Scientist: The target is thioredoxin domain-containing protein 9, from Metazoa, and the binder is a 63-residue minibinder.

Target sequence: MEDDELQVLERKRAAALKKHMKKKEEMLQQGHGVYTELSNEKEFFEVTKQSANVICHFYRSSTMRCSIVDKHLKDLAPKHIETKFCKINAEKSFFLVQRLNVRVLPTIVLIKDGKTVDYIIGFDDLGGVDDFSTEMMEWRIARANVINYSGDLSVPPGKSSRKSTNPLIRYKPKTIRGGNDDSDSD

Starting design: QGESPESNRYVADMMIDIVKDSGFPGAEYTIEALKKMLAAGASFDEMWEVFEEFQKKFKEANQ

Folding the sequences together gives this model.
Amino acid sequence: MEDDELQVLERKRAAALKKHMKKKEEMLQQGHGVYTELSNEKEFFEVTKQSANVICHFYRSSTMRCSIVDKHLKDLAPKHIETKFCKINAEKSFFLVQRLNVRVLPTIVLIKDGKTVDYIIGFDDLGGVDDFSTEMMEWRIARANVINYSGDLSVPPGKSSRKSTNPLIRYKPKTIRGGNDDSDSD
Amino acid sequence: QGESPESNRYVADMMIDIVKDSGFPGAEYTIEALKKMLAAGASFDEMWEVFEEFQKKFKEANQ
Repeated sequence: MEDDELQVLERKRAAALKKHMKKKEEMLQQGHGVYTELSNEKEFFEVTKQSANVICHFYRSSTMRCSIVDKHLKDLAPKHIETKFCKINAEKSFFLVQRLNVRVLPTIVLIKDGKTVDYIIGFDDLGGVDDFSTEMMEWRIARANVINYSGDLSVPPGKSSRKSTNPLIRYKPKTIRGGNDDSDSD
Repeated sequence: QGESPESNRYVADMMIDIVKDSGFPGAEYTIEALKKMLAAGASFDEMWEVFEEFQKKFKEANQ
């Protein structure tokens, strides 16, 4: 009796693992896991039809902030194979730019189940600075429910504002270290 | 599970909305063609051909 229950559980576990591995292989075959460029507007429609979660960066090569976005999305894509991470040149995408009202670059369009569910426009939602972390981008994307996220959606990853520093402790001497430093902002 | 019926409809609806928002004379013929094709179960590639012809006409008329 117990041996029969154990064998059933082992078969269920093996079946679940096989299903999981097959699903993972399908996502990788769809090009998930790698940050890719879409060559034209047709490819945008194709990925939104094929993939349940899509993140598409509308970019222009002359815009430095778009290169900052590229770095973060390139790092995030292999961590989130459930989602298609891609970019498209806004200057070659007249109809999409008009339809999606892309007026600021970079703009990241977030799509779930074929529907546009959110936009990340410039860096205002990322702390308004150029040096935001990849974790900040991940958190912001996760708020749109287009990636699997293990953190707390209600709390942005903190680089807490730390203006309250003791000016006497700038140089790490061991004898002057008071109690006020900026490293509390984790 | 690859494609869903809702994502196929959403893609077609996006094509239709682009054509509708263009204000192009005769846009309603393209819109009706796309709607009929979607209802008849046409493939994405078949609908894309109709939409691409609209894009060409639009670009020629505005350039």

How does it sit?

Colleague: Its first and third helices lie against a mostly helical surface. Binder Val11, Met14, Met15, Phe44 and Trp48 surround target Phe45, while binder Ile18, Gln55 and Phe58 meet target Phe95. Binder Glu3, Asp17 and Asp45 form salt bridges with target Lys49, Arg99 and Lys42, respectively. All structures and effects here are computed predictions, with no experiment to confirm them.

Scientist: What does changing binder valine 11 to methionine do?

Colleague: It is expected to hurt badly. Both side chains, in the first helix, touch target Phe45 and Lys49, so the contacts alone don't explain it. Perhaps the longer methionine crowds a space that valine already fills.

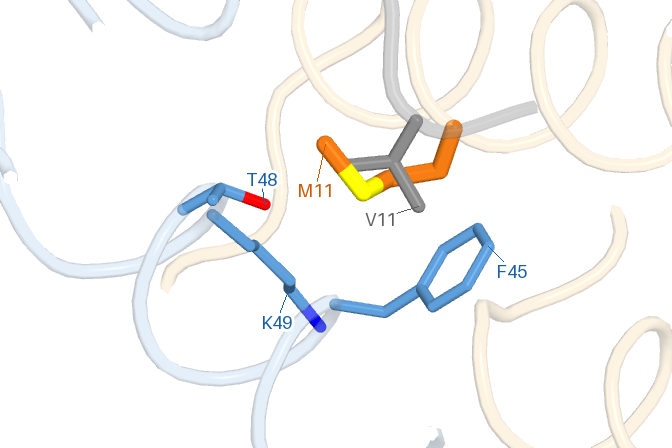
Valine 11 to methionine near target Phe45, Thr48 and Lys49, with the old side chain gray, the new one orange and target residues blue. Dashes in these pictures mark polar contacts in a single prediction; the text counts only contacts that most of the models share.

Scientist: And phenylalanine 44 to tyrosine, in the binder's third helix?

Colleague: A large loss is expected. Tyrosine keeps the ring's contacts with target Lys42, Phe45, Glu46 and Lys49, and adds a hydrogen bond to the Lys42 backbone. The hydroxyl may cost more to accommodate than that bond repays.

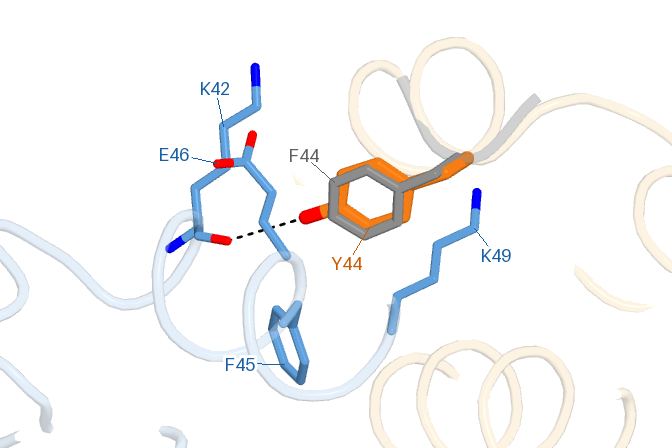
Phenylalanine 44 to tyrosine among target Lys42, Phe45, Glu46 and Lys49.

Scientist: How about serine 7 to leucine, in the first helix?

Colleague: That substitution is expected to hurt. Leucine keeps serine's contact with target Lys49 and also reaches Asp113. A purely hydrocarbon side chain may be a poor match for these charged neighbors.

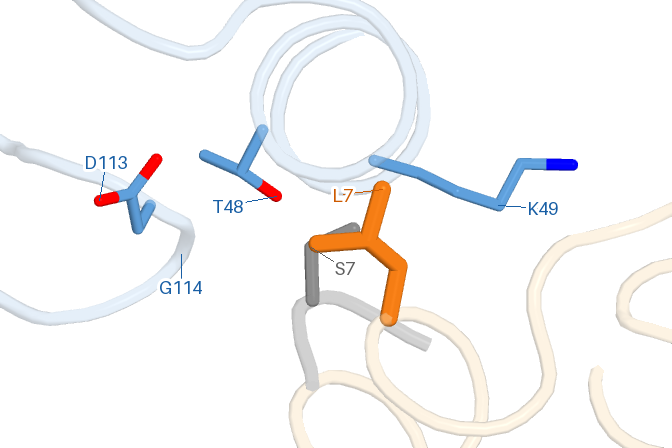
Serine 7 to leucine beside target Thr48, Lys49, Asp113 and Gly114.

Scientist: Phenylalanine 51 to aspartate?

Colleague: It should hurt severely, and the mutant cannot be placed reliably on the target. Binder Phe51, in the third helix, only grazes target Phe45. It may also support the binder's own core, where a charge would be costly.

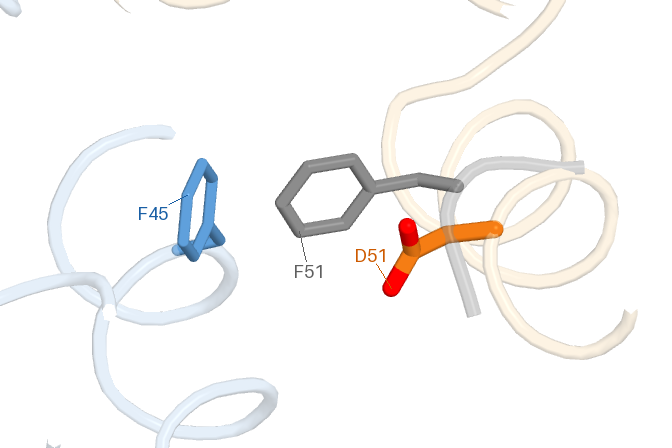
Phenylalanine 51 to aspartate near target Phe45, with the mutant overlaid on the earlier pose.

Scientist: What if phenylalanine 44 to leucine comes with aspartate 45 to glutamate?

Colleague: The pair is expected to hurt greatly, leaving the binder's position uncertain. The original ring lies along the target helix, and the aspartate pairs with target Lys42 while close to the like-charged Glu46. Losing the flat ring or lengthening the acid could each be responsible.

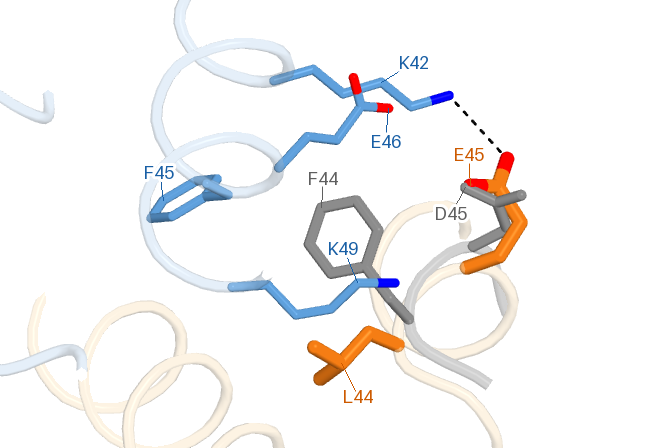
Phenylalanine 44 to leucine and aspartate 45 to glutamate, with target Lys42, Phe45, Glu46 and Lys49.

Scientist: In the first helix, asparagine 8 to glutamate plus aspartate 17 to tryptophan?

Colleague: Little change is expected. Binder position 8 just brushes target Lys49 either way. Trp17 gives up the salt bridge to target Arg99 but rests against it and Gln98, while binder Tyr10 gains target Thr48 and Met14 gains Arg99. The added packing may offset the lost charge pair. The working design is still the starting one.

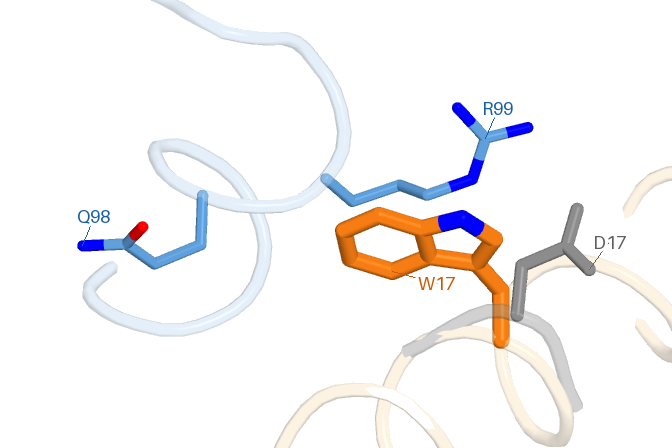
Aspartate 17 to tryptophan beside target Gln98 and Arg99.

Scientist: Phenylalanine 44 to lysine?

Colleague: This is expected to hurt heavily, with no dependable placement. It replaces a ring that sits against target Phe45 with a flexible positive chain near target Lys42 and Lys49. With the tyrosine and leucine mutants, this suggests the site prefers an unadorned aromatic ring.

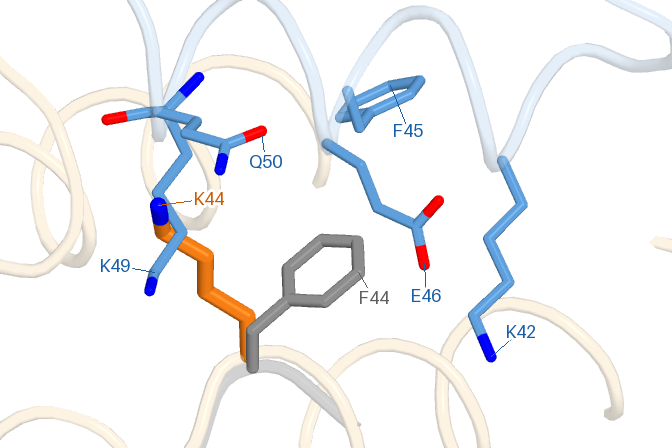
Phenylalanine 44 to lysine, overlaid on the earlier pose, near target Lys42, Phe45, Glu46, Lys49 and Gln50.

Scientist: Aspartate 17 to leucine together with tryptophan 48 to aspartate?

Colleague: Again a large expected loss, and the docking becomes unclear. The mutant removes both the acid that pairs with target Arg99 and the third-helix ring covering target Lys42 and Phe45. I suspect the ring, since an earlier mutant tolerates losing that salt bridge, but neither substitution is isolated.

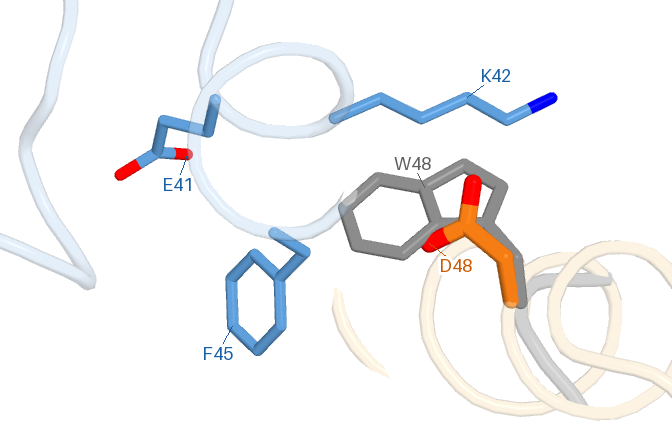
Tryptophan 48 to aspartate, overlaid on the earlier pose, near target Glu41, Lys42 and Phe45.

Scientist: What about methionine 14 to alanine?

Colleague: Expect it to hurt a great deal; no convincing arrangement emerges. Binder Met14 reaches from the first helix to the target's Phe44 and Phe45. Alanine is probably too short to fill the space beside those rings.

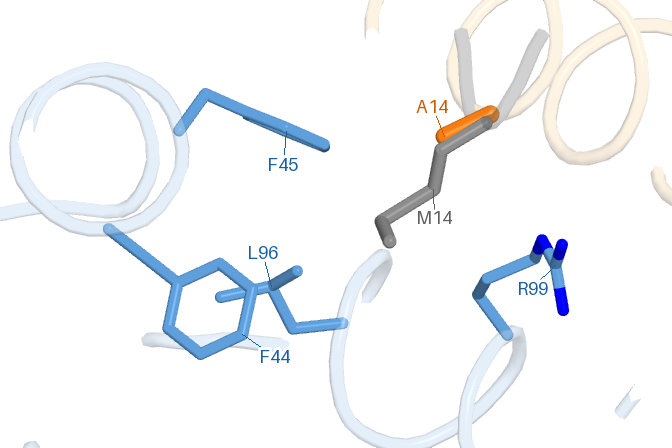
Methionine 14 to alanine near target Phe44, Phe45, Leu96 and Arg99.

Scientist: Serine 4 to glutamate, at the start of the first helix?

Colleague: That is expected to help, and it becomes the working design. Neither residue holds a consistent contact with the target, although binder Phe51 now settles against target Phe45. The effect may be indirect, as glutamate often stabilizes a helix's first turn.

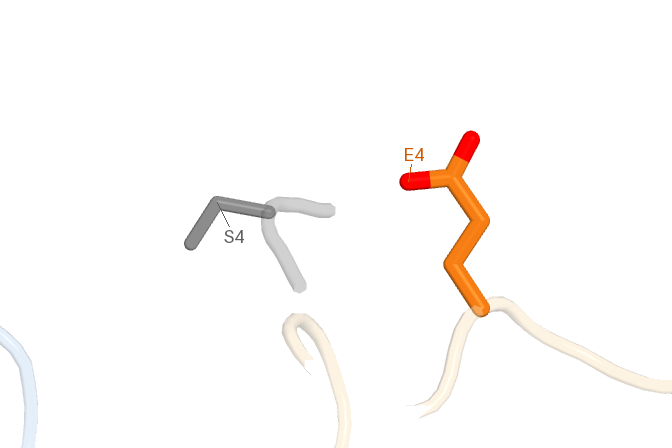
Serine 4 to glutamate, with the previous binder overlaid on the mutant's pose and no target residue close enough to show.

Scientist: On that background, aspartate 21 to glutamate?

Colleague: The expected effect is neutral, so Asp21 stays. Either acid reaches from the first helix to form a salt bridge with target Arg99, whose flexible side chain can presumably adjust to the extra length.

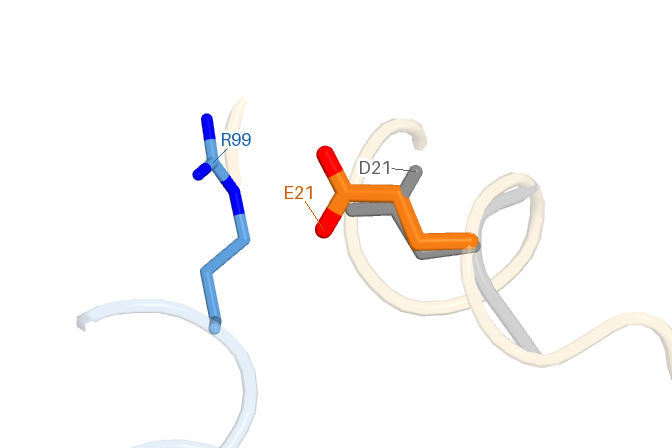
Aspartate 21 to glutamate beside target Arg99.

Scientist: Serine 7 to histidine with tryptophan 48 to tyrosine?

Colleague: Together they are expected to hurt considerably. Where serine now only skims target Lys49, His7 touches it and Asp113 and hydrogen-bonds to the Lys49 backbone. Tyr48 bonds to the backbone of target Lys42 and keeps Phase45's ring in reach, but loses tryptophan's contact with Glu41. Binder Met14 also loses target Phe44, and binder Lys59 loses Phe95. The new bonds may not compensate for looser packing, though either substitution could cause it.

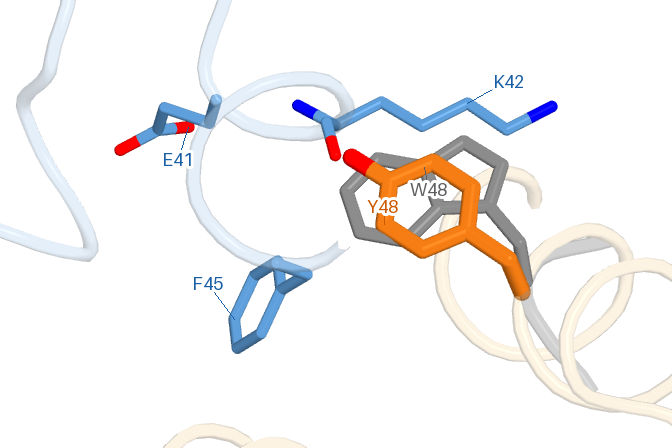
Tryptophan 48 to tyrosine near target Glu41, Lys42 and Phe45.

Scientist: Serine 7 to lysine?

Colleague: No real difference is expected, so it isn't kept. Lysine lies more fully against target Lys49, and binder Asn8 gains a hydrogen bond to that residue. Bringing like charges together may cancel those gains.

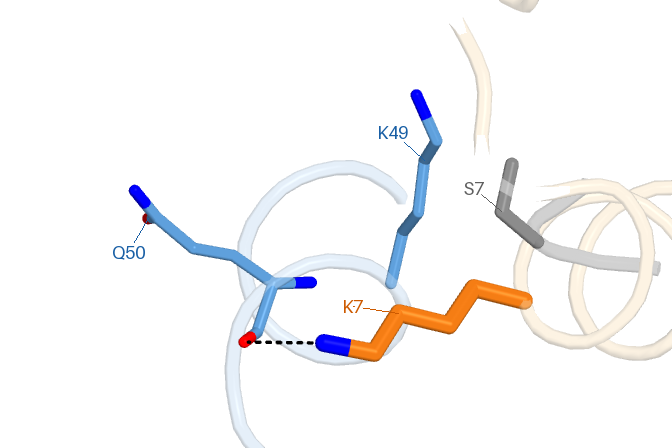
Serine 7 to lysine beside target Lys49 and Gln50.

Scientist: Serine 7 to arginine plus tyrosine 10 to isoleucine?

Colleague: This pair is expected to help, and both join Glu4 in the working design. Arg7 goes well beyond serine's light touch, hydrogen-bonding to the backbone of target Lys49 and Gln50 and reaching Ser51, Ala52, Asp113 and Gly114. Ile10, about a helical turn along, keeps tyrosine's contacts with target Gly114 and Lys115 but loses Asp113.

Elsewhere, binder Glu4 gains a salt bridge to target Lys49, Asn8 leans on that lysine, and Val11 meets Thr48, while binder Phe51 and Lys59 lose target Phe45 and Phe95, respectively. The first helix may seat better, but neither substitution can take the credit alone.

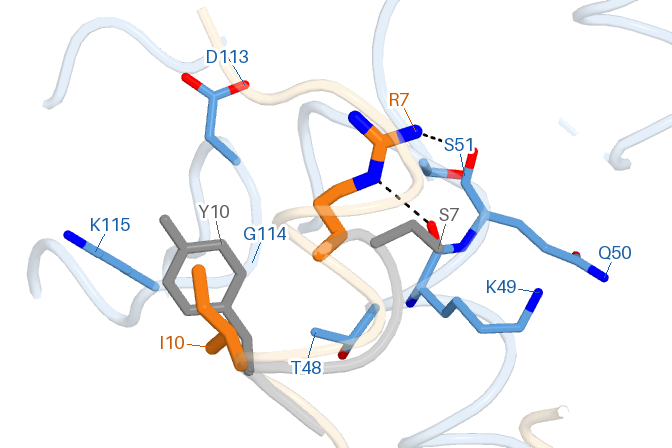
Serine 7 to arginine and tyrosine 10 to isoleucine near target Thr48, Lys49, Gln50, Ser51, Asp113, Gly114 and Lys115, with the previous binder overlaid on the mutant's pose.

Scientist: Glutamine 55 to isoleucine, in the third helix?

Colleague: It too is expected to help, and is carried forward. Glutamine hydrogen-bonds to target Glu41 and touches Phe95. Isoleucine keeps only the Phe95 contact, and its nonpolar surface probably suits that ring better. The first helix adjusts as well: binder Asn8 bonds to target Lys49, Ile10 reaches Asp113 and Met14 reaches Thr48. Arg7 loses target Ser51 and its backbone hydrogen bonds, so those seem dispensable.

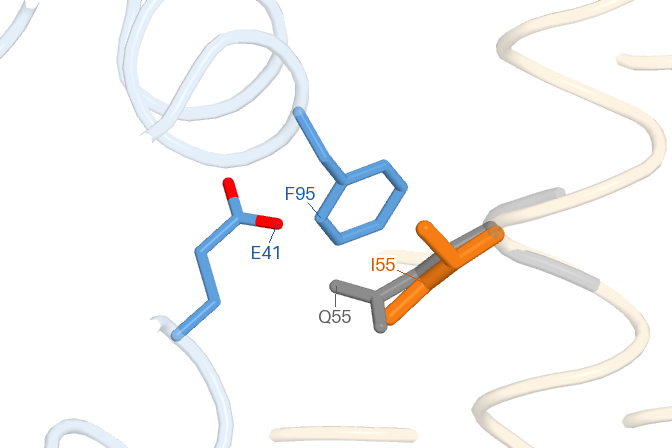
Glutamine 55 to isoleucine near target Glu41 and Phe95, with the previous binder overlaid on the mutant's pose.

Scientist: Glutamate 4 to alanine with methionine 15 to phenylalanine?

Colleague: They are expected to hurt sharply. Ala4 cannot keep the salt bridge to target Lys49. Phe15 touches target Phe45 as methionine does, but binder Val11 loses that ring, Met14 loses target Phe44, and Asp17 loses its salt bridge to target Lys115. Binder Asp21 does gain one with target Arg99. The rigid ring may displace its neighbors, though the missing charge could matter too.

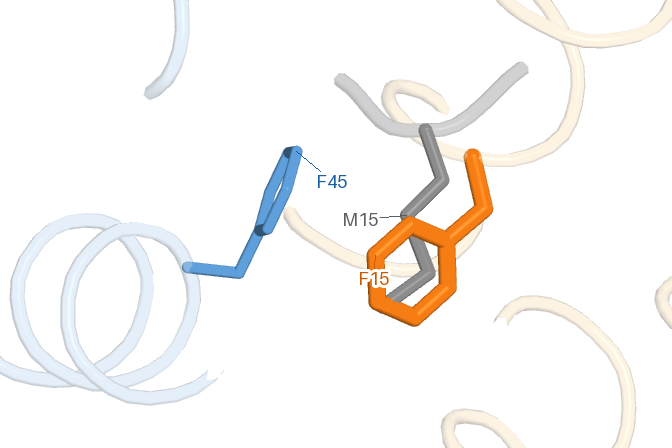
Methionine 15 to phenylalanine beside target Phe45.

Scientist: Which design comes out best overall?

Colleague: The one combining serine 4 to glutamate, serine 7 to arginine, tyrosine 10 to isoleucine and glutamine 55 to isoleucine. It is predicted to be far better than the start, with a confidently modelled interface.

Final design: QGEEPERNRIVADMMIDIVKDSGFPGAEYTIEALKKMLAAGASFDEMWEVFEEFIKKFKEANQ

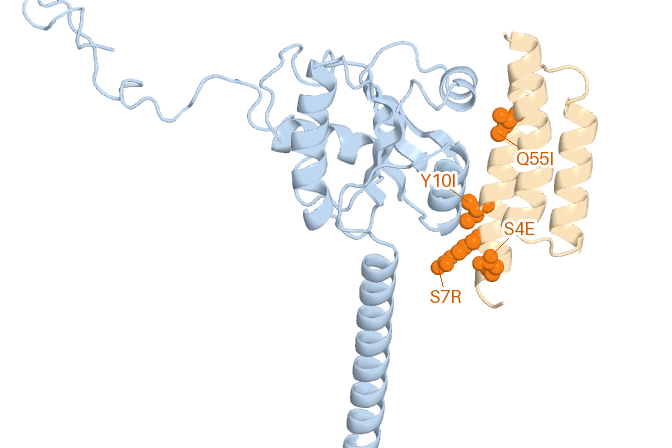
The final complex, with the target pale blue, the binder pale orange and side chains that differ from the start as orange spheres.

Scientist: So what does this target want from a binder?

Colleague: The predictions favor closely fitted nonpolar cover for target Phe45 and Phe95. Around Phe45, that means compact Val11, flexible Met14 and Met15, and aromatic Phe44, Trp48 and Phe51 on the binder. Around Phe95, binder Ile55 joins Ile18, Phe51, Phe54 and Phe58.

At the edge, they favor binder Glu4 near target Lys49, and Arg7 combined with Ile10. Binder positions 17 and 21 appear more forgiving. They disfavor leucine at 7, methionine at 11, alanine at 14, and charged replacements for the rings around target Phe45. Even an added hydroxyl on binder Phe44 is expected to hurt, so an extra hydrogen bond is a poor reason to disturb the nonpolar fit.